The target is thiamine-phosphate synthase from Nitrospinota, an enzyme of vitamin B1 biosynthesis. The site is a patch of helices and loops where charged side chains lie among hydrophobic ones, and the binder is a nanobody. Nothing here is measured at the bench: structures and binding outcomes are all computed.

Target sequence: MKGYGNPESQVENPPDPHPLENFRLYIITDRHLLPEQQFLPAVESALRGGARAIQVREKDLSPADLLALARRLRELTRTYGARLLINDRADIAVMAEADGVHLTEASAPAGEVRKRFPGLLIGVSTHSQEKAREAEEQGADFITFGPVFDTPSKREYGPPLGLERLREVARCVRLPVLGLGGIKKTQAASVREQGAFGVALISGIWNSLDIQQETFEYLRILSEVTHS

Starting nanobody: QVQLVESGGGMVQPGGSLRLSCAASGFTISDYDMSWVRRAPGKGPEWVSYIYSFTDLTLYADSVKGRFTISRDNAKNTLYLQMNSLKPEDTALYYCARIDQGGPGSAYWGQGTQVTVSS

Structure prediction before any mutation:
């Protein structure tokens, strides 16, 4: 009689995390909101609070100064295992060893950036359902959609688009949609409830009295949405 | 004040060549990514080419790849588009653009220069 052999003991590896798991909270820099000496400490405070997706968006820097800043932020983000994206300038993203590039209306088309820089994550800023679909068709990895709520820095895009438009976009594309524009902690759950993957913040983090704690609180709220 | 002035357009037969120029003033072109965009009759804007400010890497629309070359001369603060093997479908008003990272309409545009390709 043949005995039973060893247990069939393939321990399955856990599934790989979603490639954009870190993007529940996507923090966009604006160094002009901070005293100069406090910029890098502030970014580190956000990382200590749990932020794992950072965009360098410093429009007034020369290319050389942007590269230097991006390299310093790459070193810092690498310590925390965070993703780093560069606004607009895909070539600088490669030179700084960033994870990706974030494209806007004026940037090169996402499809052409994908062809030329195949290793980069590509985020695209969108302000309409048409542009969201276009970004998906061109192979973007995620989009931001906004402004969702009123905010002074985004008034040039017209009136805020609101939660209903956000819901429509989140339902019409398959890629992750991040709500952007005027999203306070009290609104973050509502943004997720529309089907958004997460939120993108600028001043809501940098203007807070305790960046580390504020970051932790946003992440807690964004993680508590069930059946999302 | 930021200005972009395109020139070098005109009429040309199919298979011909033109070189467009975009003279920039009020800023240094090596600090900004630059682009060419065209608008054919009855159509919306179509992106043509892009040059990155730091590396001079270039991108082209599939419709012009191999025929058009974007370049710049930083000493003259001028952007160029060399257009070879022109086709009737290249007929358009050609604009250069300085890429800026702001709200809607965040690129500065010139007035454009007309290119007409016909036999």
């Amino acid at each position: 009689m043949k005995g039973y052999g060893n247990p069939e003991s393939q321990v399955e590896n856990p599934p790989d995390p979603h490639p954009l798991e870190n993007f529940r909270l996507y923090i966009i820099t604006d160094r002009h909101l901070l005293p100069e000496q406090q910029f890098l400490p502030a970014v580190e405070s956000a990382l200590r609070g749990g932020a794992r997706a950072i965009q360098v968006r410093e429009k007034d820097l020369s290319p050389a100064d942007l590269l230097a800043l991006a390299r310093r932020l790459r070193e810092l983000t690498r310590t925390y295992g965070a993703r780093l994206l560069i606004n607009d300038r895909a070539d600088i993203a490669v030179m700084a060893e960033a994870d990706g590039v974030h494209l806007t209306e004026a940037s090169a088309p996402a499809g052409e950036v994908r062809k030329r820089f195949p290793g980069l994550l590509i985020g695209v800023s969108t302000h309409s359902q048409e542009k969201a679909r276009e970004a998906e068709e061109q192979g973007a990895d995620f989009i931001t959609f906004g402004p969702v709520f009123d905010t002074p820095s985004k008034r040039e895009y017209g009136p805020p688009l609101g939660l209903e438009r956000l819901r429509e976009v989140a339902r019409c594309v398959r890629l992750p949609v991040l709500g952007l524009g005027g999203i306070k902690k009290t609104q973050a759950a509502s943004v997720r409830e529309q089907g958004a993957f997460g939120v993108a913040l600028i001043s809501g983090i940098w203007n807070s009295l305790d960046i580390q704690q504020e970051t932790f609180e946003y992440l807690r709220i964004l993680s508590e949405v069930t059946h999302s | 004040q930021v200005q972009l002035v395109e020139s070098g357009g005109g009429m040309v037969q199919p298979g011909g060549s033109l070189r467009l120029s975009c003279a920039a003033s009020g800023f240094t072109i090596s600090d900004y990514d630059m682009s060419w965009v065209r608008r054919a009759p009855g159509k919306g804007p179509e992106w043509v080419s892009y040059i990155y400010s730091f590396t001079d890497l270039t991108l082209y629309a599939d419709s012009v790849k191999g025929r058009f070359t974007i370049s710049r001369d930083n000493a003259k603060n001028t952007l160029y588009l060399q257009m070879n093997s022109l086709k009737p479908e290249d007929t358009a008003l050609y604009y250069c653009a300085r890429i800026d990272q702001g709200g809607p309409g965040s690129a500065y545009w010139g007035q454009g220069t007309q290119v007409t390709v016909s036999s």

Residues are numbered sequentially along each chain, without an antibody numbering scheme. In the starting model, the nanobody's CDR2 lies across the target's R89, D91 and F117, while CDR3 reaches the target's K59, A106 and Y157. This nanobody is the first working design, and a variant replaces it only by ranking higher.

In which direction do S53→M in CDR2 and G103→Y in CDR3 shift affinity? Downward, the prediction says. S53 originally hydrogen bonds to the target's R89, and G103 grazes its Y157. The variant docks differently, with M53 against the target's Y80 and Y103 making no lasting contact. Methionine lacks serine's hydroxyl and tyrosine needs far more room than glycine, so either could be responsible. Neither is kept.

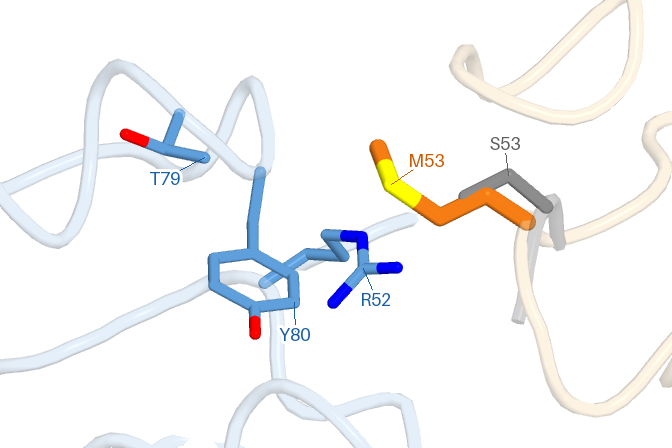
S53→M near the target's R52, T79 and Y80, with the old binder laid onto the new pose (old side chain gray, new orange, target residues blue). Here and below, any dashes link polar atoms that lie close in one sampled model; the text follows the consensus of the predictions, so the two can differ.

With D31→L in CDR1, is binding tightened or loosened? Loosened, by the look of the model, so D31 stays. It makes a backbone hydrogen bond to the target's R89, whereas the leucine variant cannot be placed reliably. A backbone bond might well survive a change of side chain, so this contact alone does not explain the result.

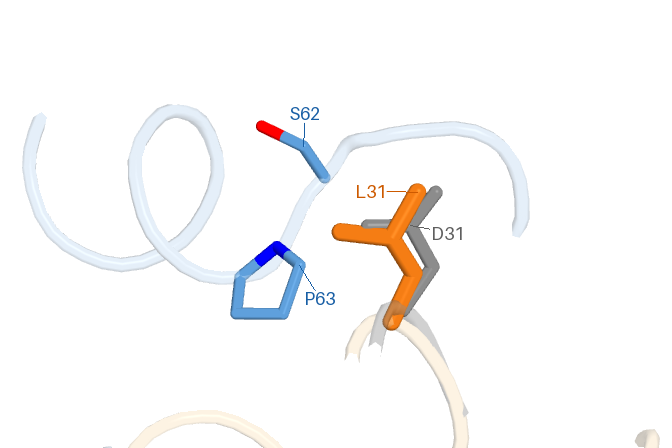
D31→L beside the target's S62 and P63, with the variant laid onto the earlier pose.

Would a design with L57→R in CDR2 outcompete the working design? No, it is predicted to lose by a wide margin. L57 rests against the target's R116 and F117, and with arginine no convincing complex emerges. The likely trouble is that a hydrophobic contact becomes a positive charge beside another arginine.

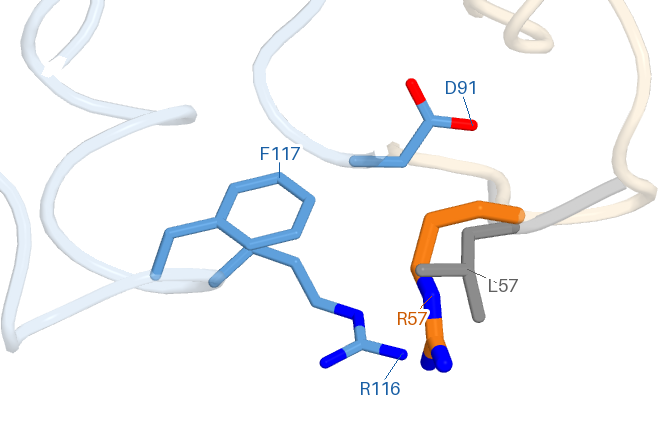
L57→R with the target's D91, R116 and F117, overlaid on the earlier pose.

Which way does affinity move with S53→E in CDR2 and I99→N in CDR3? Sharply downward in the prediction, and the binding mode becomes uncertain. The pair removes the serine that bonds to the target's R89 and the isoleucine that leans on its A106. Glutamate may be too long for its spot despite the attractive charge, or asparagine too polar for an alanine neighbor. The starting design remains in place.

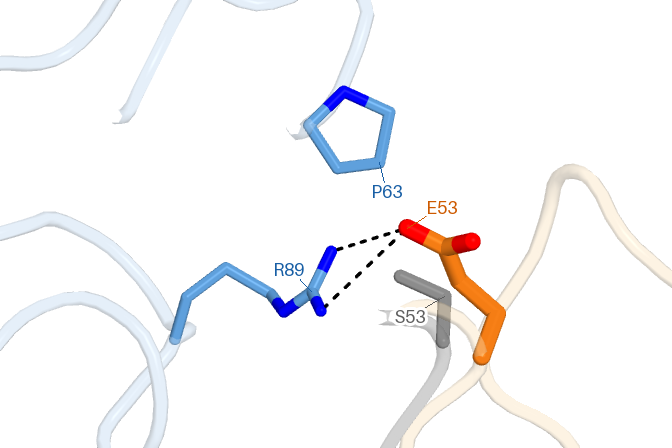
S53→E with the target's P63 and R89.

Do Q101→Y and S106→M, both in CDR3, tighten or loosen binding? They are expected to loosen it, and both are dropped. Q101 lies against the target's K59, and the binder's S106 just brushes the target's A106. Both replacements are larger, which suggests crowding, but the variant's placement is too uncertain to confirm it.

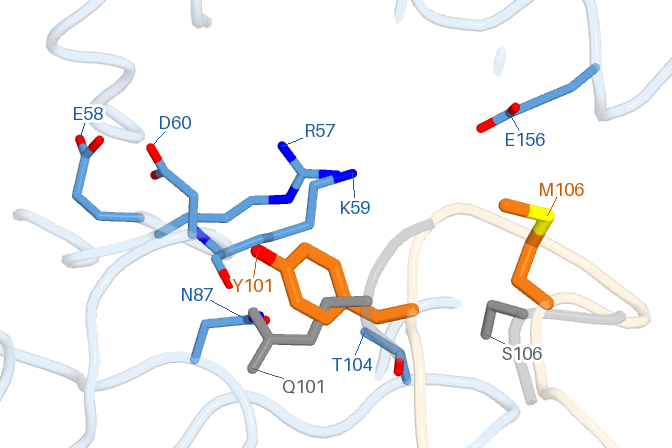
Q101→Y and S106→M on the earlier pose, among target residues including R57, K59, N87 and T104.

Would a design carrying L57→I in CDR2 and P104→S in CDR3 beat the working design to the target? Yes, the prediction is that it would. I57 only skims the target's D91, R116 and F117, a lighter touch than leucine's, while S104 keeps proline's contact with the target's Y157. Elsewhere, the binder's D33 gains a salt bridge to the target's R89, and a backbone hydrogen bond to that arginine passes from the binder's D31 to S53. The binder's Y52 and F54 lose contact with the target's A90 and I92, respectively.

Removing proline's rigid ring may let the nanobody settle differently, though neither substitution can be credited alone. Both enter the working design.

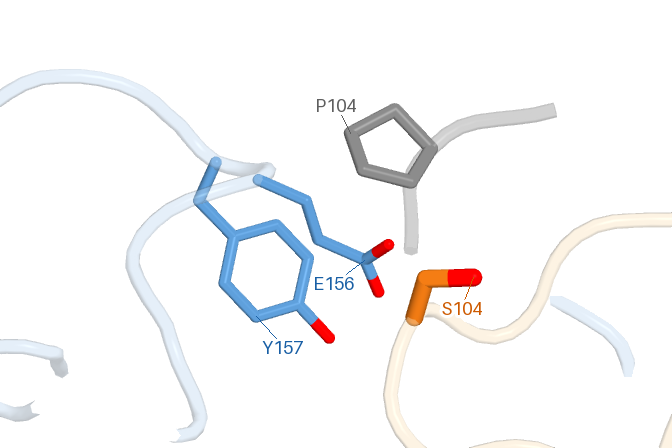
P104→S beside the target's E156 and Y157, with the old binder laid onto the new pose.

Where do L59→Y in CDR2 and Q101→D in CDR3 take affinity? Steeply down, according to the model, which finds no dependable docking. L59 had fitted against the target's A108, E112 and R116, and Q101 against its K59. Tyrosine may be too bulky for the first space. Aspartate might seem a good partner for lysine, but the target's acidic D88 is also nearby. The pair is discarded.

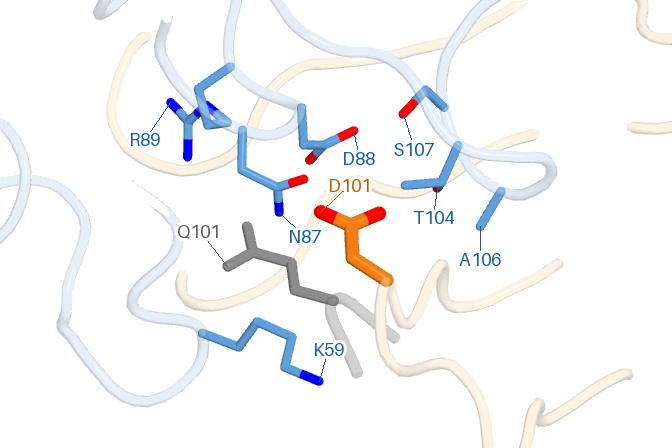
Q101→D on the earlier pose, with target residues including K59, N87, D88 and R89.

With D33→E in CDR1 and L59→V in CDR2, is the grip tighter or looser? Much looser, as computed, so neither carries forward. E33 keeps the salt bridge to the target's R89, along with the unfavorable closeness to its D88. V59 still reaches the target's E112 but loses A108 and R116. The shorter valine is the visible suspect, although the longer acid could have its own cost.

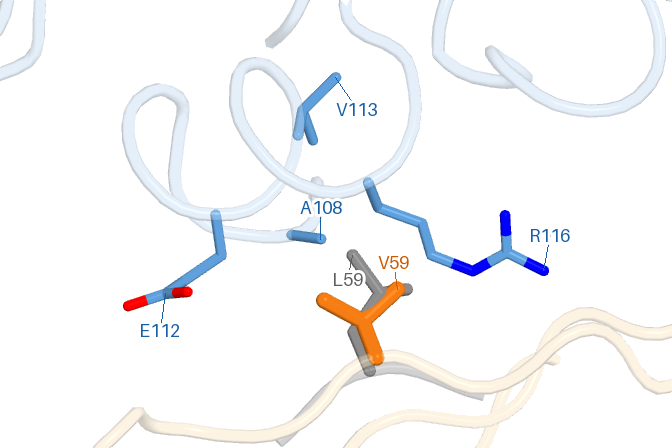
L59→V with the target's A108, E112, V113 and R116.

Would Y52→L in CDR2 let a design outcompete the working one? No, it is predicted to fall far behind. The binder's Y52 spreads across the target's R89, D91 and F117. With leucine the nanobody adopts another pose, in which L52 meets the target's G50 and R52. A broad ring with a polar tip probably suits the original mix of charged and aromatic neighbors better, and tyrosine stays.

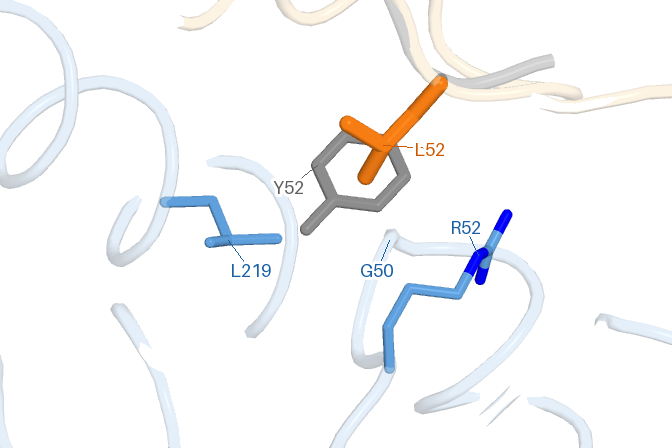
Y52→L near the target's G50, R52 and L219, with the old binder laid onto the new pose.

In which direction do I57→L in CDR2 and G103→A in CDR3 shift affinity? Downward; predicted affinity drops. L57 restores fuller contact with the target's R116 and F117. However, G103's backbone hydrogen bond to the target's Y157 disappears, and A103 only grazes the target's R57 and K154.

Other contacts shuffle too. The binder's Y52 trades the target's R89 for A90, and its S53 loses the backbone bond to R89, while its T55 and G105 gain backbone bonds to the target's D91 and A106, respectively. Perhaps CDR3 needs glycine's flexibility at 103, but the leucine may share the blame. The working design keeps I57 and G103.

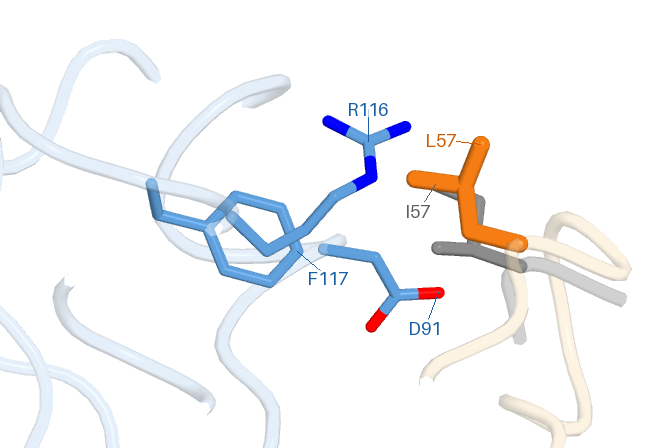
I57→L with the target's D91, R116 and F117.

With I29→F in CDR1 and S104→H in CDR3, is binding tightened or loosened? Tightened, going by the prediction. Where serine lay against the target's Y157, histidine reaches both Y157 and H127, plausibly because its ring offers more surface to these aromatic neighbors. Position 29 has no lasting target contact before or after. Nearby, though, the binder's D31 now rests on the target's S62 and P63 and regains its backbone bond to R89, as the binder's S53 loses its own. F29 may therefore help by reshaping CDR1. The contributions cannot be separated, and both substitutions are kept.

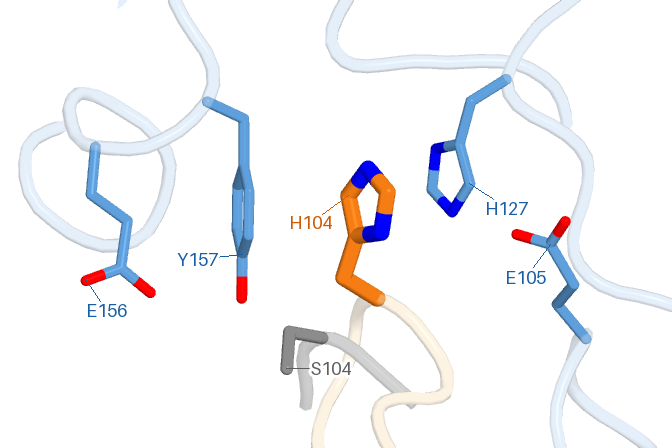
S104→H with the target's E105, H127, E156 and Y157.

Would a design with D56→G in CDR2 outcompete the working design? Yes, it is expected to, and it takes over. Neither residue holds a steady contact with the target, so contacts do not explain the gain. Glycine might ease the turn between the binder's T55 and I57, or removing a negative charge might help.

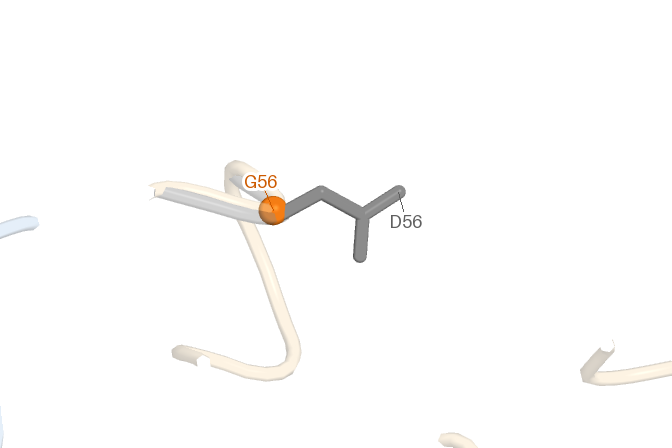
D56→G, with no target residue close enough to be drawn.

Which way do G102→Q and G105→Y, both in CDR3, push affinity? Far downward in the prediction, with no trustworthy pose. G102 lightly touches the target's R57, K59 and N87, and G105 its T104, E105 and A106. These glycines probably let the loop bend close to the surface where larger residues would not fit, and both stay.

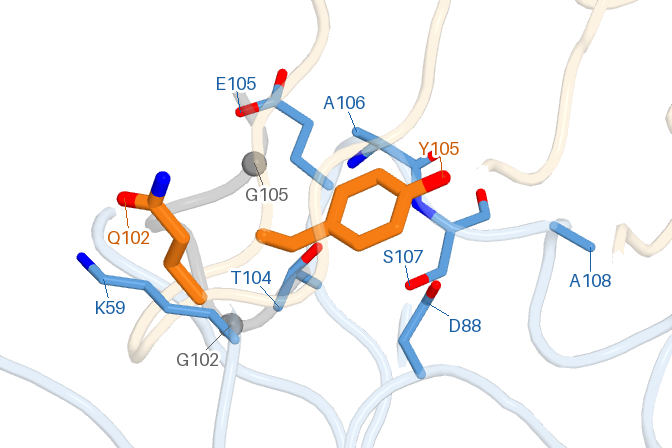
G102→Q and G105→Y on the earlier pose, with target residues including K59, D88, T104 and A106.

Do I57→L in CDR2 and Q101→G in CDR3 tighten or loosen binding? Seemingly neither; predicted binding is about the same. By now I57 sits against the target's R116 and F117, and leucine keeps only F117. Q101 contacts the target's K59, D88 and R89 and hydrogen bonds to D88, whereas glycine makes a backbone bond to the target's N87. That new bond may offset the losses. With no clear gain, the working design stands.

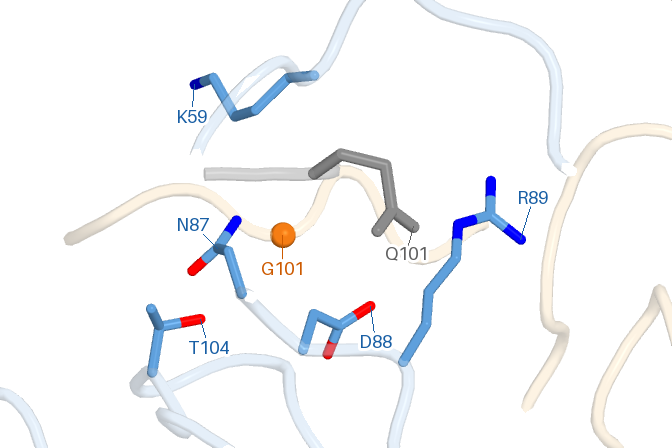
Q101→G with the target's K59, N87, D88, R89 and T104.

The best design overall carries I29→F, D56→G, L57→I and P104→H, the last reached by way of serine. It is predicted to bind far better than the start, and its interface is modelled with confidence.

Final nanobody: QVQLVESGGGMVQPGGSLRLSCAASGFTFSDYDMSWVRRAPGKGPEWVSYIYSFTGITLYADSVKGRFTISRDNAKNTLYLQMNSLKPEDTALYYCARIDQGGHGSAYWGQGTQVTVSS

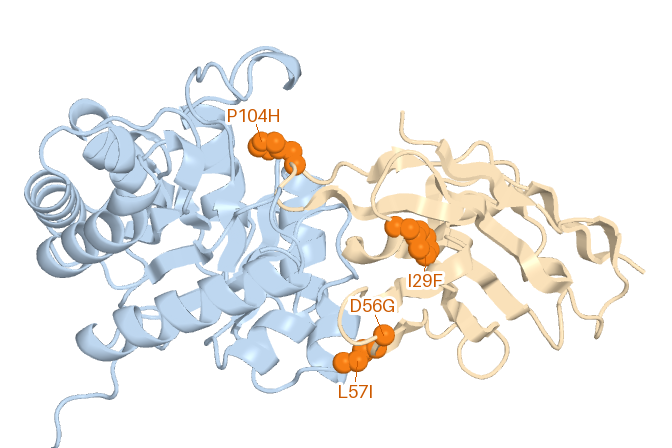
The final complex, with the target pale blue, the binder pale orange and side chains that differ from the start as orange spheres.

What does this target want from a binder? The predictions favor a CDR2 that combines aromatic packing with small polar groups. Y52 covers the target's R89, A90, D91 and F117, while S53 and T55 hydrogen bond to its R89 and D91, respectively. F54 lies on the target's hydrophobic P63, A64, L67, I92 and M95, although neither F54 nor T55 is varied here. Isoleucine or leucine at binder position 57, with leucine at 59, suits the surface around the target's R116.

Around this core, the favored design engages the target's R89 through D31 and D33. Its framework sets W47 against the target's P109 and E112, and pairs D62 and K65 with the target's K115 and E112. Its CDR3 keeps hydrophobic I99 and glycines at 102, 103 and 105, and presents H104 to the target's H127, K154 and Y157. Binder position 101 appears to accept glutamine or glycine, while F29 and G56 accompany predicted gains without steady contact.

The predictions argue most directly against arginine at binder position 57 and leucine at 52 or 31. With less certainty, because these substitutions come in pairs, they also discourage longer side chains at 53, replacing leucine at 59, and adding bulk to the glycine-rich stretch of CDR3.